# Tuning a nanobody against a Deinococcus DUF306 protein

The starting design is a 116-residue nanobody that sits against a largely helical surface of a DUF306 domain-containing protein from Deinococcus.

Target sequence: MRPLLTLLLVLCTAWTGGLAQSPGQVPAQPPAPPFTHPIEPGQVWTLNAVTAEGETFQTTLHLGPQPPQGTPATYRADRGVLLLDQQHGSLIALDLADAQDGGLALACAYVGPLDARVFEGVLAAAPLKDLPPLLEAALAVFEVASTPETRAEASAELRLGHCRLTLQPQVR

Starting nanobody, numbered sequentially along the chain: QVQLQESGGGLVQAGGSLRLSCVASGRTVSNDAMVWFRQAPGKERKFVAAIRYSVTLYAESVKGRFTISRDNAKNTVHLQMNSLKPEDTAVYYCHSRNRALNLDYWGKGTQVTVSS

Co-folded model of the target and the binder:
Amino acid sequence: MRPLLTLLLVLCTAWTGGLAQSPGQVPAQPPAPPFTHPIEPGQVWTLNAVTAEGETFQTTLHLGPQPPQGTPATYRADRGVLLLDQQHGSLIALDLADAQDGGLALACAYVGPLDARVFEGVLAAAPLKDLPPLLEAALAVFEVASTPETRAEASAELRLGHCRLTLQPQVR
Amino acid sequence: QVQLQESGGGLVQAGGSLRLSCVASGRTVSNDAMVWFRQAPGKERKFVAAIRYSVTLYAESVKGRFTISRDNAKNTVHLQMNSLKPEDTAVYYCHSRNRALNLDYWGKGTQVTVSS
């Protein structure tokens, strides 16, 4: 699990971040201010997903009470994790609960403004060992296509699905 | 005045090859995602291939036949198209995108026609 998360974090920055591919490359631009976001420990997030083949999933991710750790921030959840890159504006929900039984790992990738409670993302769905390249492609959709229409078209050409992450209201 | 100019299109027999180029002026695109799209008459514009730095991405319909590359010294991106099929017939558009700067530019397109 941890080696896969490390690999996924590196892949996220290859398309959405400013990391150089060559040694010694210097960033050309100053750092942007971090994105504002509502994500906190203890929250419940609903994942609605449709695969490229049309299979549907609806699951929930219950974030644990622990503060997020790492850069990008990692929020542990009962079924997986939320990965938040506040600097580059990306959010990835990983639902891994069924992956250990030979089922699908679900990765809902979103890149953009984070000040929302509903995120429309691109779904990478695959057995866990095959997930990293698909997630890289899902993140790349946001770099190569600027509108919902072109993102949907690019997703279809890349055999990617669609997903939605929704923050559930907190009951007090 | 940012401009993207495509070249290298034309008529080719099925099985043949073409090399498209897209030259950018008015802006250095070395930090951009450079993308090829294509549009057949009456159809939506479809993703073909993209490159950012040295990382590449290909539509499933072109994997193994098309190769995207960039020459940053010439501010140019290329699409090498091999084993061309009639269904590759389209206008090919170069697109430059920098998401961090919220910049998008499109070329005017170059026609590729693959005859059977």
């Amino acid at each position: 699990m941890r080696p896969l998360l490390t690999l996924l974090l590196v892949l996220c920055t290859a398309w959405t971040g400013g990391l150089a591919q060559s040694p010694g490359q210097v960033p050309a631009q100053p750092p942007a201010p971090p994105f504002t976001h509502p994500i906190e420990p203890g929250q419940v997030w609903t994942l609605n997903a449709v695969t490229a083949e049309g299979e549907t999933f609806q699951t929930t991710l219950h974030l644990g009470p622990q503060p997020p750790q790492g850069t990008p921030a990692t929020y542990r959840a009962d079924r997986g994790v939320l990965l938040l890159d506040q600097q580059h504006g990306s959010l990835i929900a990983l639902d891994l609960a069924d992956a250990q039984d030979g089922g699908l790992a679900l990765a809902c990738a979103y890149v953009g403004p984070l000040d929302a409670r509903v995120f429309e993302g691109v779904l990478a769905a695959a057995p866990l060992k095959d997930l990293p390249p698909l997630l890289e492609a899902a993140l790349a959709v946001f770099e190569v296509a600027s509108t919902p229409e072109t993102r949907a078209e690019a997703s279809a050409e890349l055999r990617l699905g669609h997903c939605r992450l929704t923050l559930q209201p907190q009951v007090r | 005045q940012v401009q993207l100019q495509e070249s290298g299109g034309g008529l080719v027999q099925a099985g043949g090859s073409l090399r498209l180029s897209c030259v950018a002026s008015g802006r250095t695109v070395s930090n951009d995602a450079m993308v090829w799209f294509r549009q057949a008459p009456g159809k939506e514009r479809k993703f073909v291939a993209a490159i950012r730095y040295s990382v590449t991405l290909y539509a499933e319909s072109v994997k193994g036949r098309f190769t995207i590359s960039r020459d940053n010294a010439k501010n140019t991106v290329h699409l090498q198209m091999n084993s061309l099929k009639p269904e590759d017939t389209a206008v090919y558009y170069c697109h430059s995108r920098n998401r961090a700067l919220n910049l998008d530019y499109w070329g005017k397109g170059t026609q590729v026609t693959v005859s059977s």

The binder's Val35, Phe47 and Ala50 gather around the target's Val144. In CDR2, Arg52 and Val55 meet the target's Trp15, while Leu57 rests against its Ala137 and Leu158. CDR3 contributes Arg97 and Arg99 near the target's Glu143, and framework Glu60 forms a backbone hydrogen bond with the target's Glu157.

Every structure and outcome here comes from prediction, not from measurement. Each candidate is built on, and compared with, the best design so far, called the baseline.

## 1. Arg99Leu

Let's talk about Arg99Leu. It is predicted to hurt binding severely. In the baseline, this CDR3 arginine forms a salt bridge with the target's Glu143, lies against Val111 and hydrogen-bonds to the backbone of Thr16 and His88. Leucine offers neither charge nor side-chain hydrogen bonds, which probably explains why no reliable binding mode emerges.

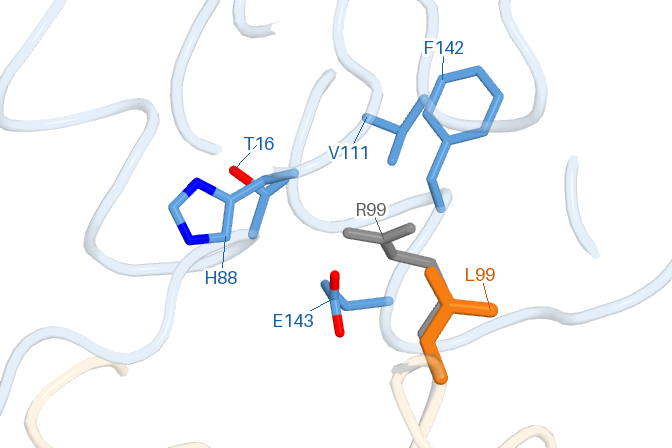
Arg99Leu overlaid on the baseline pose, with the old side chain gray, the new one orange, and target residues including Thr16, His88 and Glu143 blue. Dashes in these pictures mark polar contacts in a single prediction; the text counts only contacts that most of the models share.

## 2. Arg52His

For the Arg52His variant, the predicted strength of binding holds about steady. Arginine touches the target's Trp15 and hydrogen-bonds to its backbone, whereas histidine meets Pro133 and Glu136 in a different pose. Because the whole binder moves, the tie does not show that the two residues do the same job. The baseline stays.

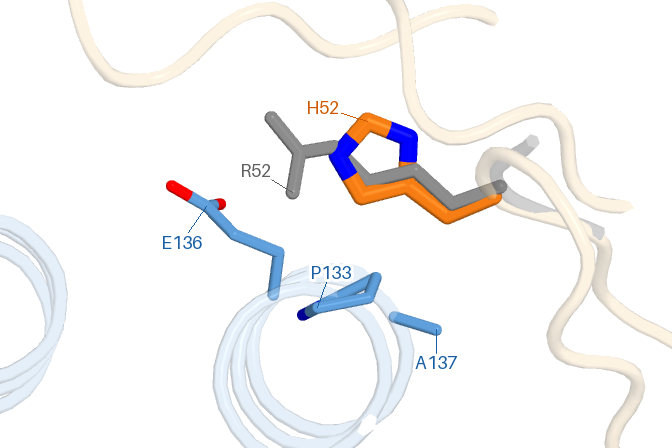
Arg52His near target Pro133, Glu136 and Ala137, with the old binder overlaid on the new pose.

## 3. Val35Asn + Arg52Tyr + Tyr53Thr

Val35Asn + Arg52Tyr + Tyr53Thr yields a binder expected to grip the target less firmly than the baseline. Polar Asn35 gives up valine's contact with the target's Val144, Tyr52 leaves Trp15 for Pro132 and Pro133, and Thr53 finds no lasting partner. The pose shifts, and the binder's Arg97 loses its hydrogen bonds to the target backbone. Any of these changes could contribute.

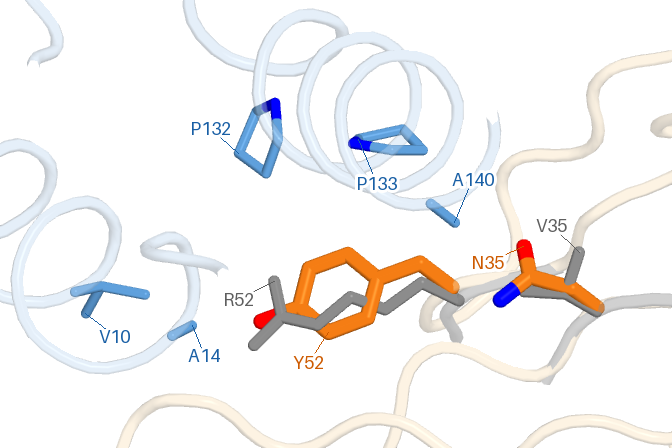
Arg52Tyr and Val35Asn near target Pro132, Pro133 and Ala140, with the old binder overlaid on the new pose.

## 4. Tyr53Phe + Tyr58Asp + Asp104His

With Tyr53Phe + Tyr58Asp + Asp104His in place, predicted binding is about the same. All three original residues only graze the target. In the new, different pose, Phe53 brushes the target's Pro133, Asp58 makes a backbone hydrogen bond with Arg159, and His104 has no stable contact. The rearrangement brings no clear gain, so it is not kept.

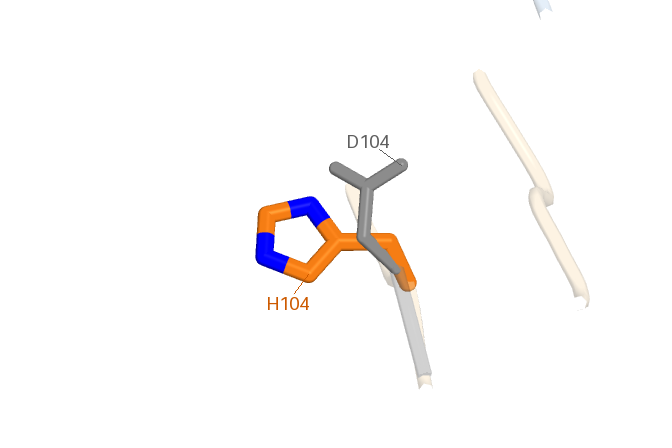
Asp104His, with the old binder overlaid on the new pose and no target residue near enough to draw.

## 5. Val55Ser + Leu57Val

Next comes Val55Ser + Leu57Val, which is predicted to weaken binding. Ser55 still touches the target's Trp15. Val57 keeps Ala137 and picks up Trp15 and Ala140, but no longer reaches Leu158. The binder's Ala50 also parts from the target's Val144. Thinner hydrophobic packing is a plausible cause, though the two mutations cannot be separated.

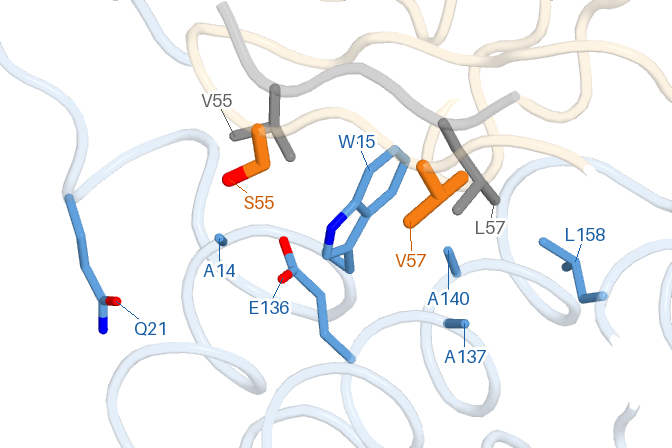
Leu57Val and Val55Ser beside target Trp15, Ala137, Ala140 and Leu158.

## 6. His95Phe + Arg99Ala

For the His95Phe + Arg99Ala variant, predicted binding strength drops sharply. Position 95 skims the target's Val144 before and after. Ala99, however, is left with only a faint touch on the target's Glu143, without arginine's salt bridge or hydrogen bonds. Given candidate 1, losing the arginine is the likelier cause.

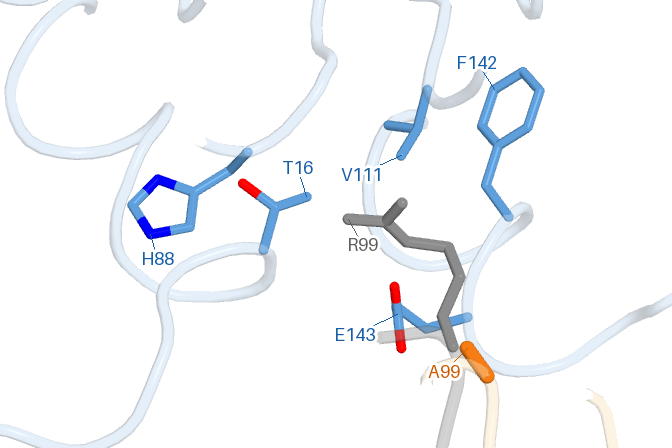
Arg99Ala among target Thr16, His88, Val111 and Glu143.

## 7. Val55Lys

Val55Lys yields a binder predicted to hold the target more firmly. Lysine preserves the contact with the target's Trp15 and adds a salt bridge to Glu136. Its long hydrocarbon stem and charged tip seem well suited to an aromatic ring with an acid nearby. Elsewhere, the binder's Ala59 gains contact with the target's Glu157, while Lys46 leaves Glu153. This candidate becomes the baseline.

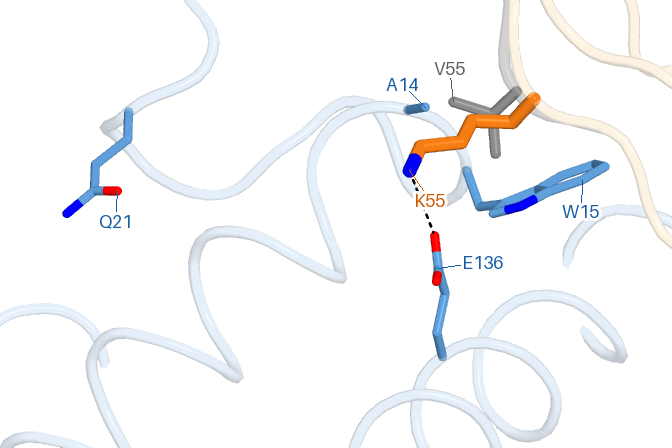
Val55Lys beside target Trp15 and Glu136.

## 8. Ile51Tyr + Lys55His + Arg97Asn

With Ile51Tyr + Lys55His + Arg97Asn in place, the binder is expected to bind far worse, and it cannot be placed with confidence. Ile51 only brushes the target's Trp15, but Lys55 supplies the bridge to Glu136, and Arg97 runs along Glu143 to Ser146. The shorter, mostly neutral histidine and the small asparagine may fail to fill those roles.

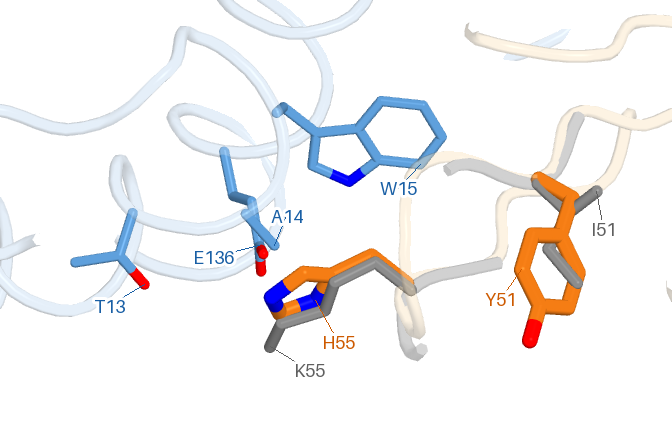
Lys55His and Ile51Tyr overlaid on the baseline pose, near target Ala14, Trp15 and Glu136.

## 9. Val35Leu + Ala50Met

Consider Val35Leu + Ala50Met. The pair is predicted to damage binding badly, leaving no dependable pose. Both original side chains touch the target's Val144, and both replacements are hydrophobic but larger. Crowding is a reasonable inference: matching a patch's chemistry is of little use if the side chains do not fit.

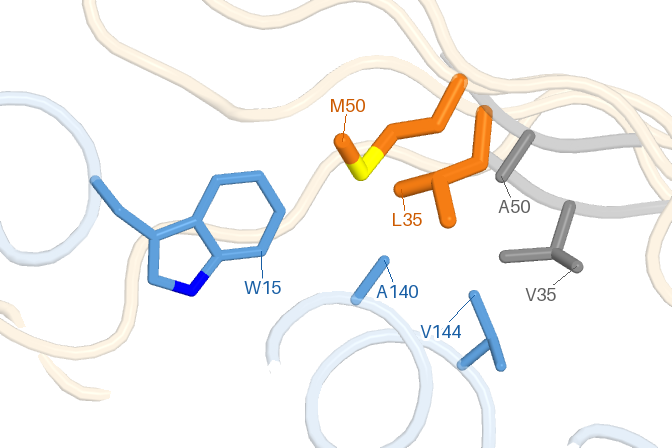
Ala50Met and Val35Leu near target Trp15, Ala140 and Val144.

## 10. Ala50Val + Arg52Tyr + Leu57Ile

For the Ala50Val + Arg52Tyr + Leu57Ile variant, modelled binding falls steeply and the pose is uncertain. The mutations add bulk facing the target's Val144, remove the arginine that hydrogen-bonds to Trp15, and reshape the side chain lying against Ala137 and Leu158. Enlarging position 50 and placing tyrosine at 52 both echo earlier setbacks, but neither is isolated.

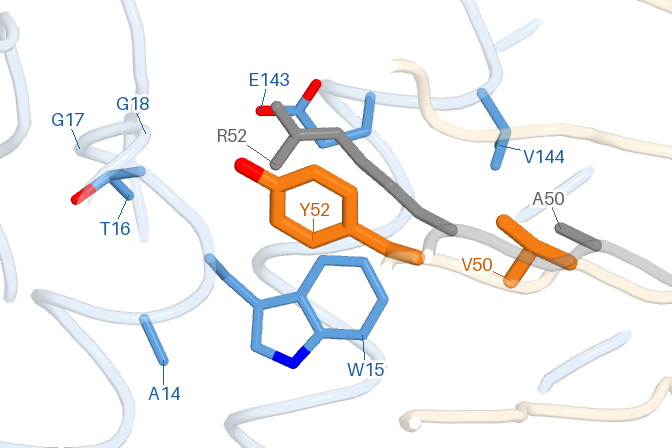
Arg52Tyr and Ala50Val near target Trp15, Glu143 and Val144.

## 11. Tyr58Val + Ala59Trp

Tyr58Val + Ala59Trp yields a binder with a much weaker predicted grip and no settled pose. In the baseline, Tyr58 hardly reaches the target's Leu158, while Ala59 sits against Glu157. Tryptophan may be too large for that spot, next to the backbone hydrogen bond from the binder's Glu60, although the loss of Tyr58 could also matter.

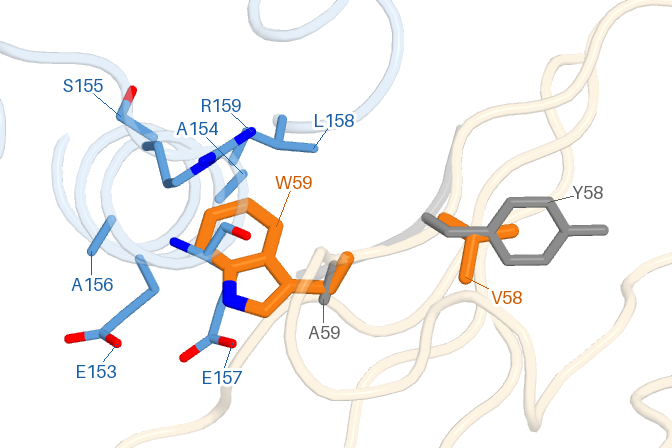
Ala59Trp and Tyr58Val overlaid on the baseline pose, near target Glu157, Leu158 and Arg159.

## 12. Ala33Leu + Arg99Ile

With Ala33Leu + Arg99Ile in place, predicted binding is far poorer, and no convincing complex forms. Ala33 in CDR1 lies at the edge of the target's Glu143 and Val144, where leucine may crowd the interface. Isoleucine at 99 cannot pair with the charge of Glu143, the same shortcoming suspected for leucine and alanine.

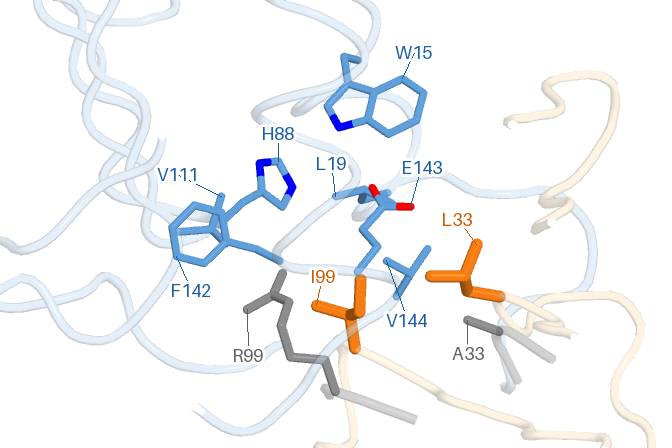
Arg99Ile and Ala33Leu near target Val111, Glu143 and Val144.

## 13. Ala50Gly + Arg97Tyr

Let's turn to Ala50Gly + Arg97Tyr. It is predicted to help binding. Gly50 gives up contact with the target's Val144. Tyr97 loses arginine's hydrogen bonds to the backbone of Phe142 and Glu143, but lies along Glu143, Ala145 and Ser146.

The gains appear elsewhere. The binder's Ala33 now meets the target's Val144, Arg45 forms a salt bridge with Glu153, and Glu44 no longer sits close to that like charge. The pair may let the nanobody seat more comfortably, and both mutations enter the baseline.

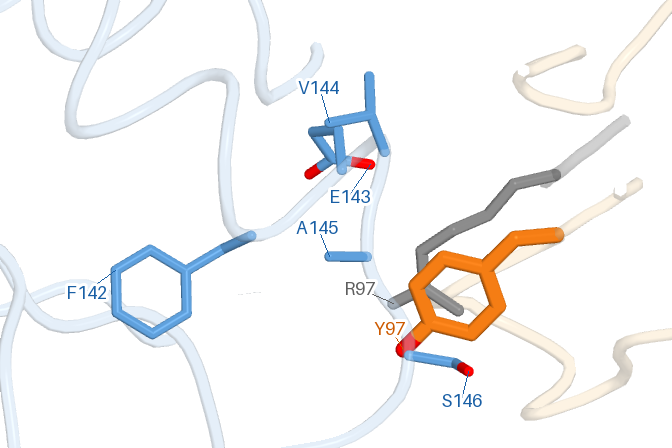
Arg97Tyr alongside the target stretch from Phe142 to Ser146.

## 14. Tyr53Val + Ser54Val + Arg99Ser

For the Tyr53Val + Ser54Val + Arg99Ser variant, expected binding strength shrinks greatly. None of the new residues holds a contact. Tyr53 had rested on the target's Val26 and Pro27, Ser54 had grazed Pro23, and Arg99 had bridged to Glu143. The binder's Phe47 also loses the target's Val144, and Arg52 and Leu57 lose Trp15. The missing Arg99 is again the main suspect.

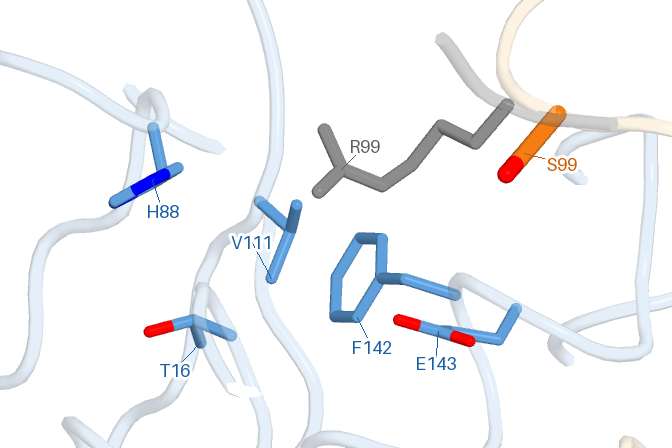
Arg99Ser among target His88, Val111 and Glu143.

## 15. Ser54Gly + Tyr97Phe + Arg99Tyr

Ser54Gly + Tyr97Phe + Arg99Tyr yields a binder predicted to hold on far less firmly, with no trustworthy pose. Gly54 trims a marginal contact, and Phe97 drops only a hydroxyl from the ring near the target's Ser146. Tyr99 is large and can donate a hydrogen bond but lacks a positive charge, so size alone seems unable to replace arginine beside the target's Glu143.

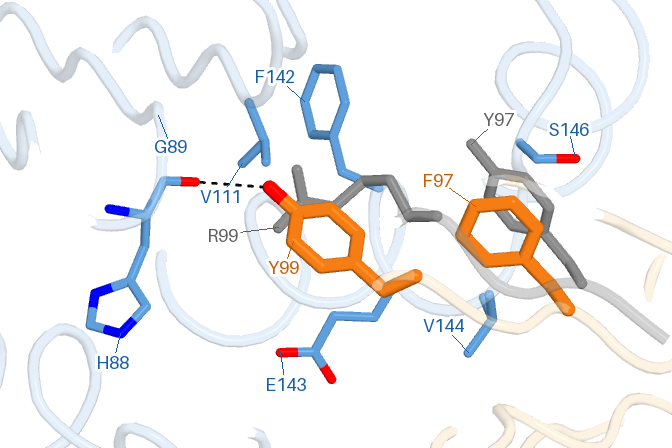
Arg99Tyr and Tyr97Phe near target Val111, Glu143 and Ser146.

## 16. Ala33Gln + Tyr53Trp + Ser54Gly

With Ala33Gln + Tyr53Trp + Ser54Gly in place, modelled binding is much worse and the binder's placement is unclear. Glutamine puts a longer, polar side chain where Ala33 fits against the target's Val144. Tryptophan enlarges the ring next to Val26 and Pro27, and glycine may loosen CDR2. Crowding at 33 would agree with candidate 12, but remains an inference.

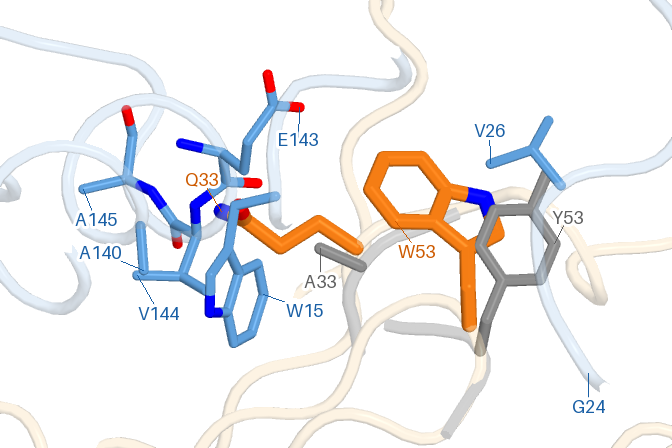
Tyr53Trp and Ala33Gln overlaid on the baseline pose, near target Val26, Glu143 and Val144.

## 17. Val35Ala + Arg52Lys + Tyr53Asp

Now take Val35Ala + Arg52Lys + Tyr53Asp. It is predicted to strengthen binding. Ala35 only skims the target's Val144. Lys52 lies against Trp15 and Glu143, without the hydrogen bond and salt bridge that arginine makes in the baseline, and Asp53 lets go of Val26 and Pro27. The binder's Leu57 gains the target's Ala140. These contacts, mostly losses, do not explain the improvement. All three mutations are carried forward.

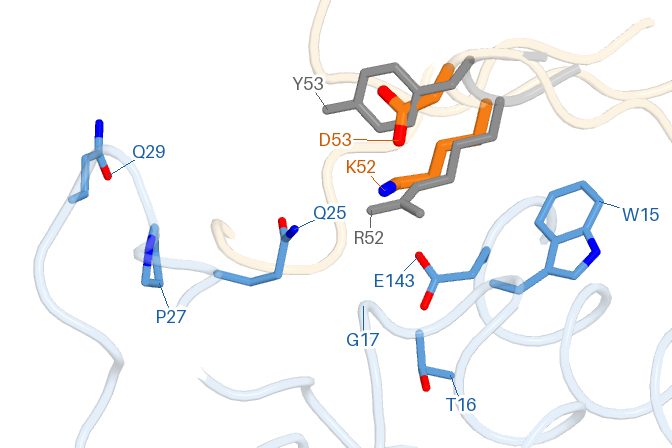
Arg52Lys and Tyr53Asp near target Trp15, Pro27 and Glu143.

## The resulting design

Candidate 17 is the best overall, combining Val35Ala, Ala50Gly, Arg52Lys, Tyr53Asp, Val55Lys and Arg97Tyr. It has a confidently modelled interface and is predicted to bind far better than the start.

Final sequence: QVQLQESGGGLVQAGGSLRLSCVASGRTVSNDAMAWFRQAPGKERKFVAGIKDSKTLYAESVKGRFTISRDNAKNTVHLQMNSLKPEDTAVYYCHSYNRALNLDYWGKGTQVTVSS

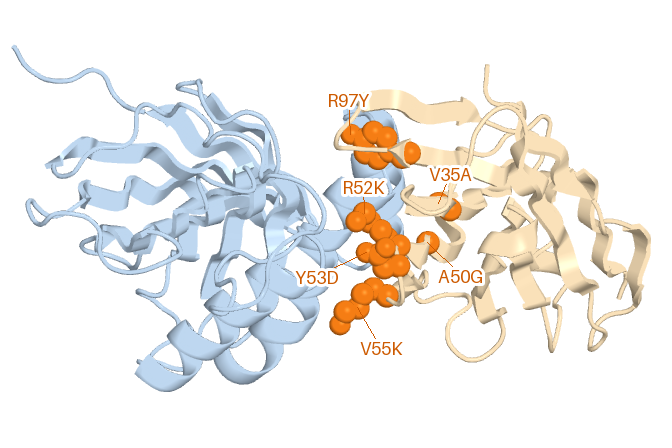
The final complex, with the target pale blue, the binder pale orange and side chains that differ from the start as orange spheres.

## What this target wants from a binder

The predictions favor arginine at binder position 99, lying against the target's Val111 and paired with Glu143. Every candidate that replaces it fares far worse. Positive charge also suits the binder's position 45, opposite the target's Glu153. Lysines at 52 and 55 cover the target's Trp15. Val55Lys is the only mutation shown to help alone, although its bridge to Glu136 is not evident in the final model.

Around the target's Val144, the predictions favor small binder residues: Ala33, Ala35 and Gly50, a pattern drawn from combined mutations. Broader packing comes from the binder's Phe47 on the target's Val144, Ala154 and Leu158, from Leu57 on Ala137, Ala140 and Leu158, and from Tyr97 along Glu143, Ala145 and Ser146. At the edges, the binder's Glu60 keeps its backbone bond to the target's Glu157, His95 and Asp104 hydrogen-bond to Ser146, and Phe37 and Trp106 meet Thr150.

The changes to avoid are, above all, removing Arg99 and, more tentatively, adding bulk at binder positions 33, 35, 50 or 59, placing tyrosine at 52, or replacing Leu57 with valine or isoleucine.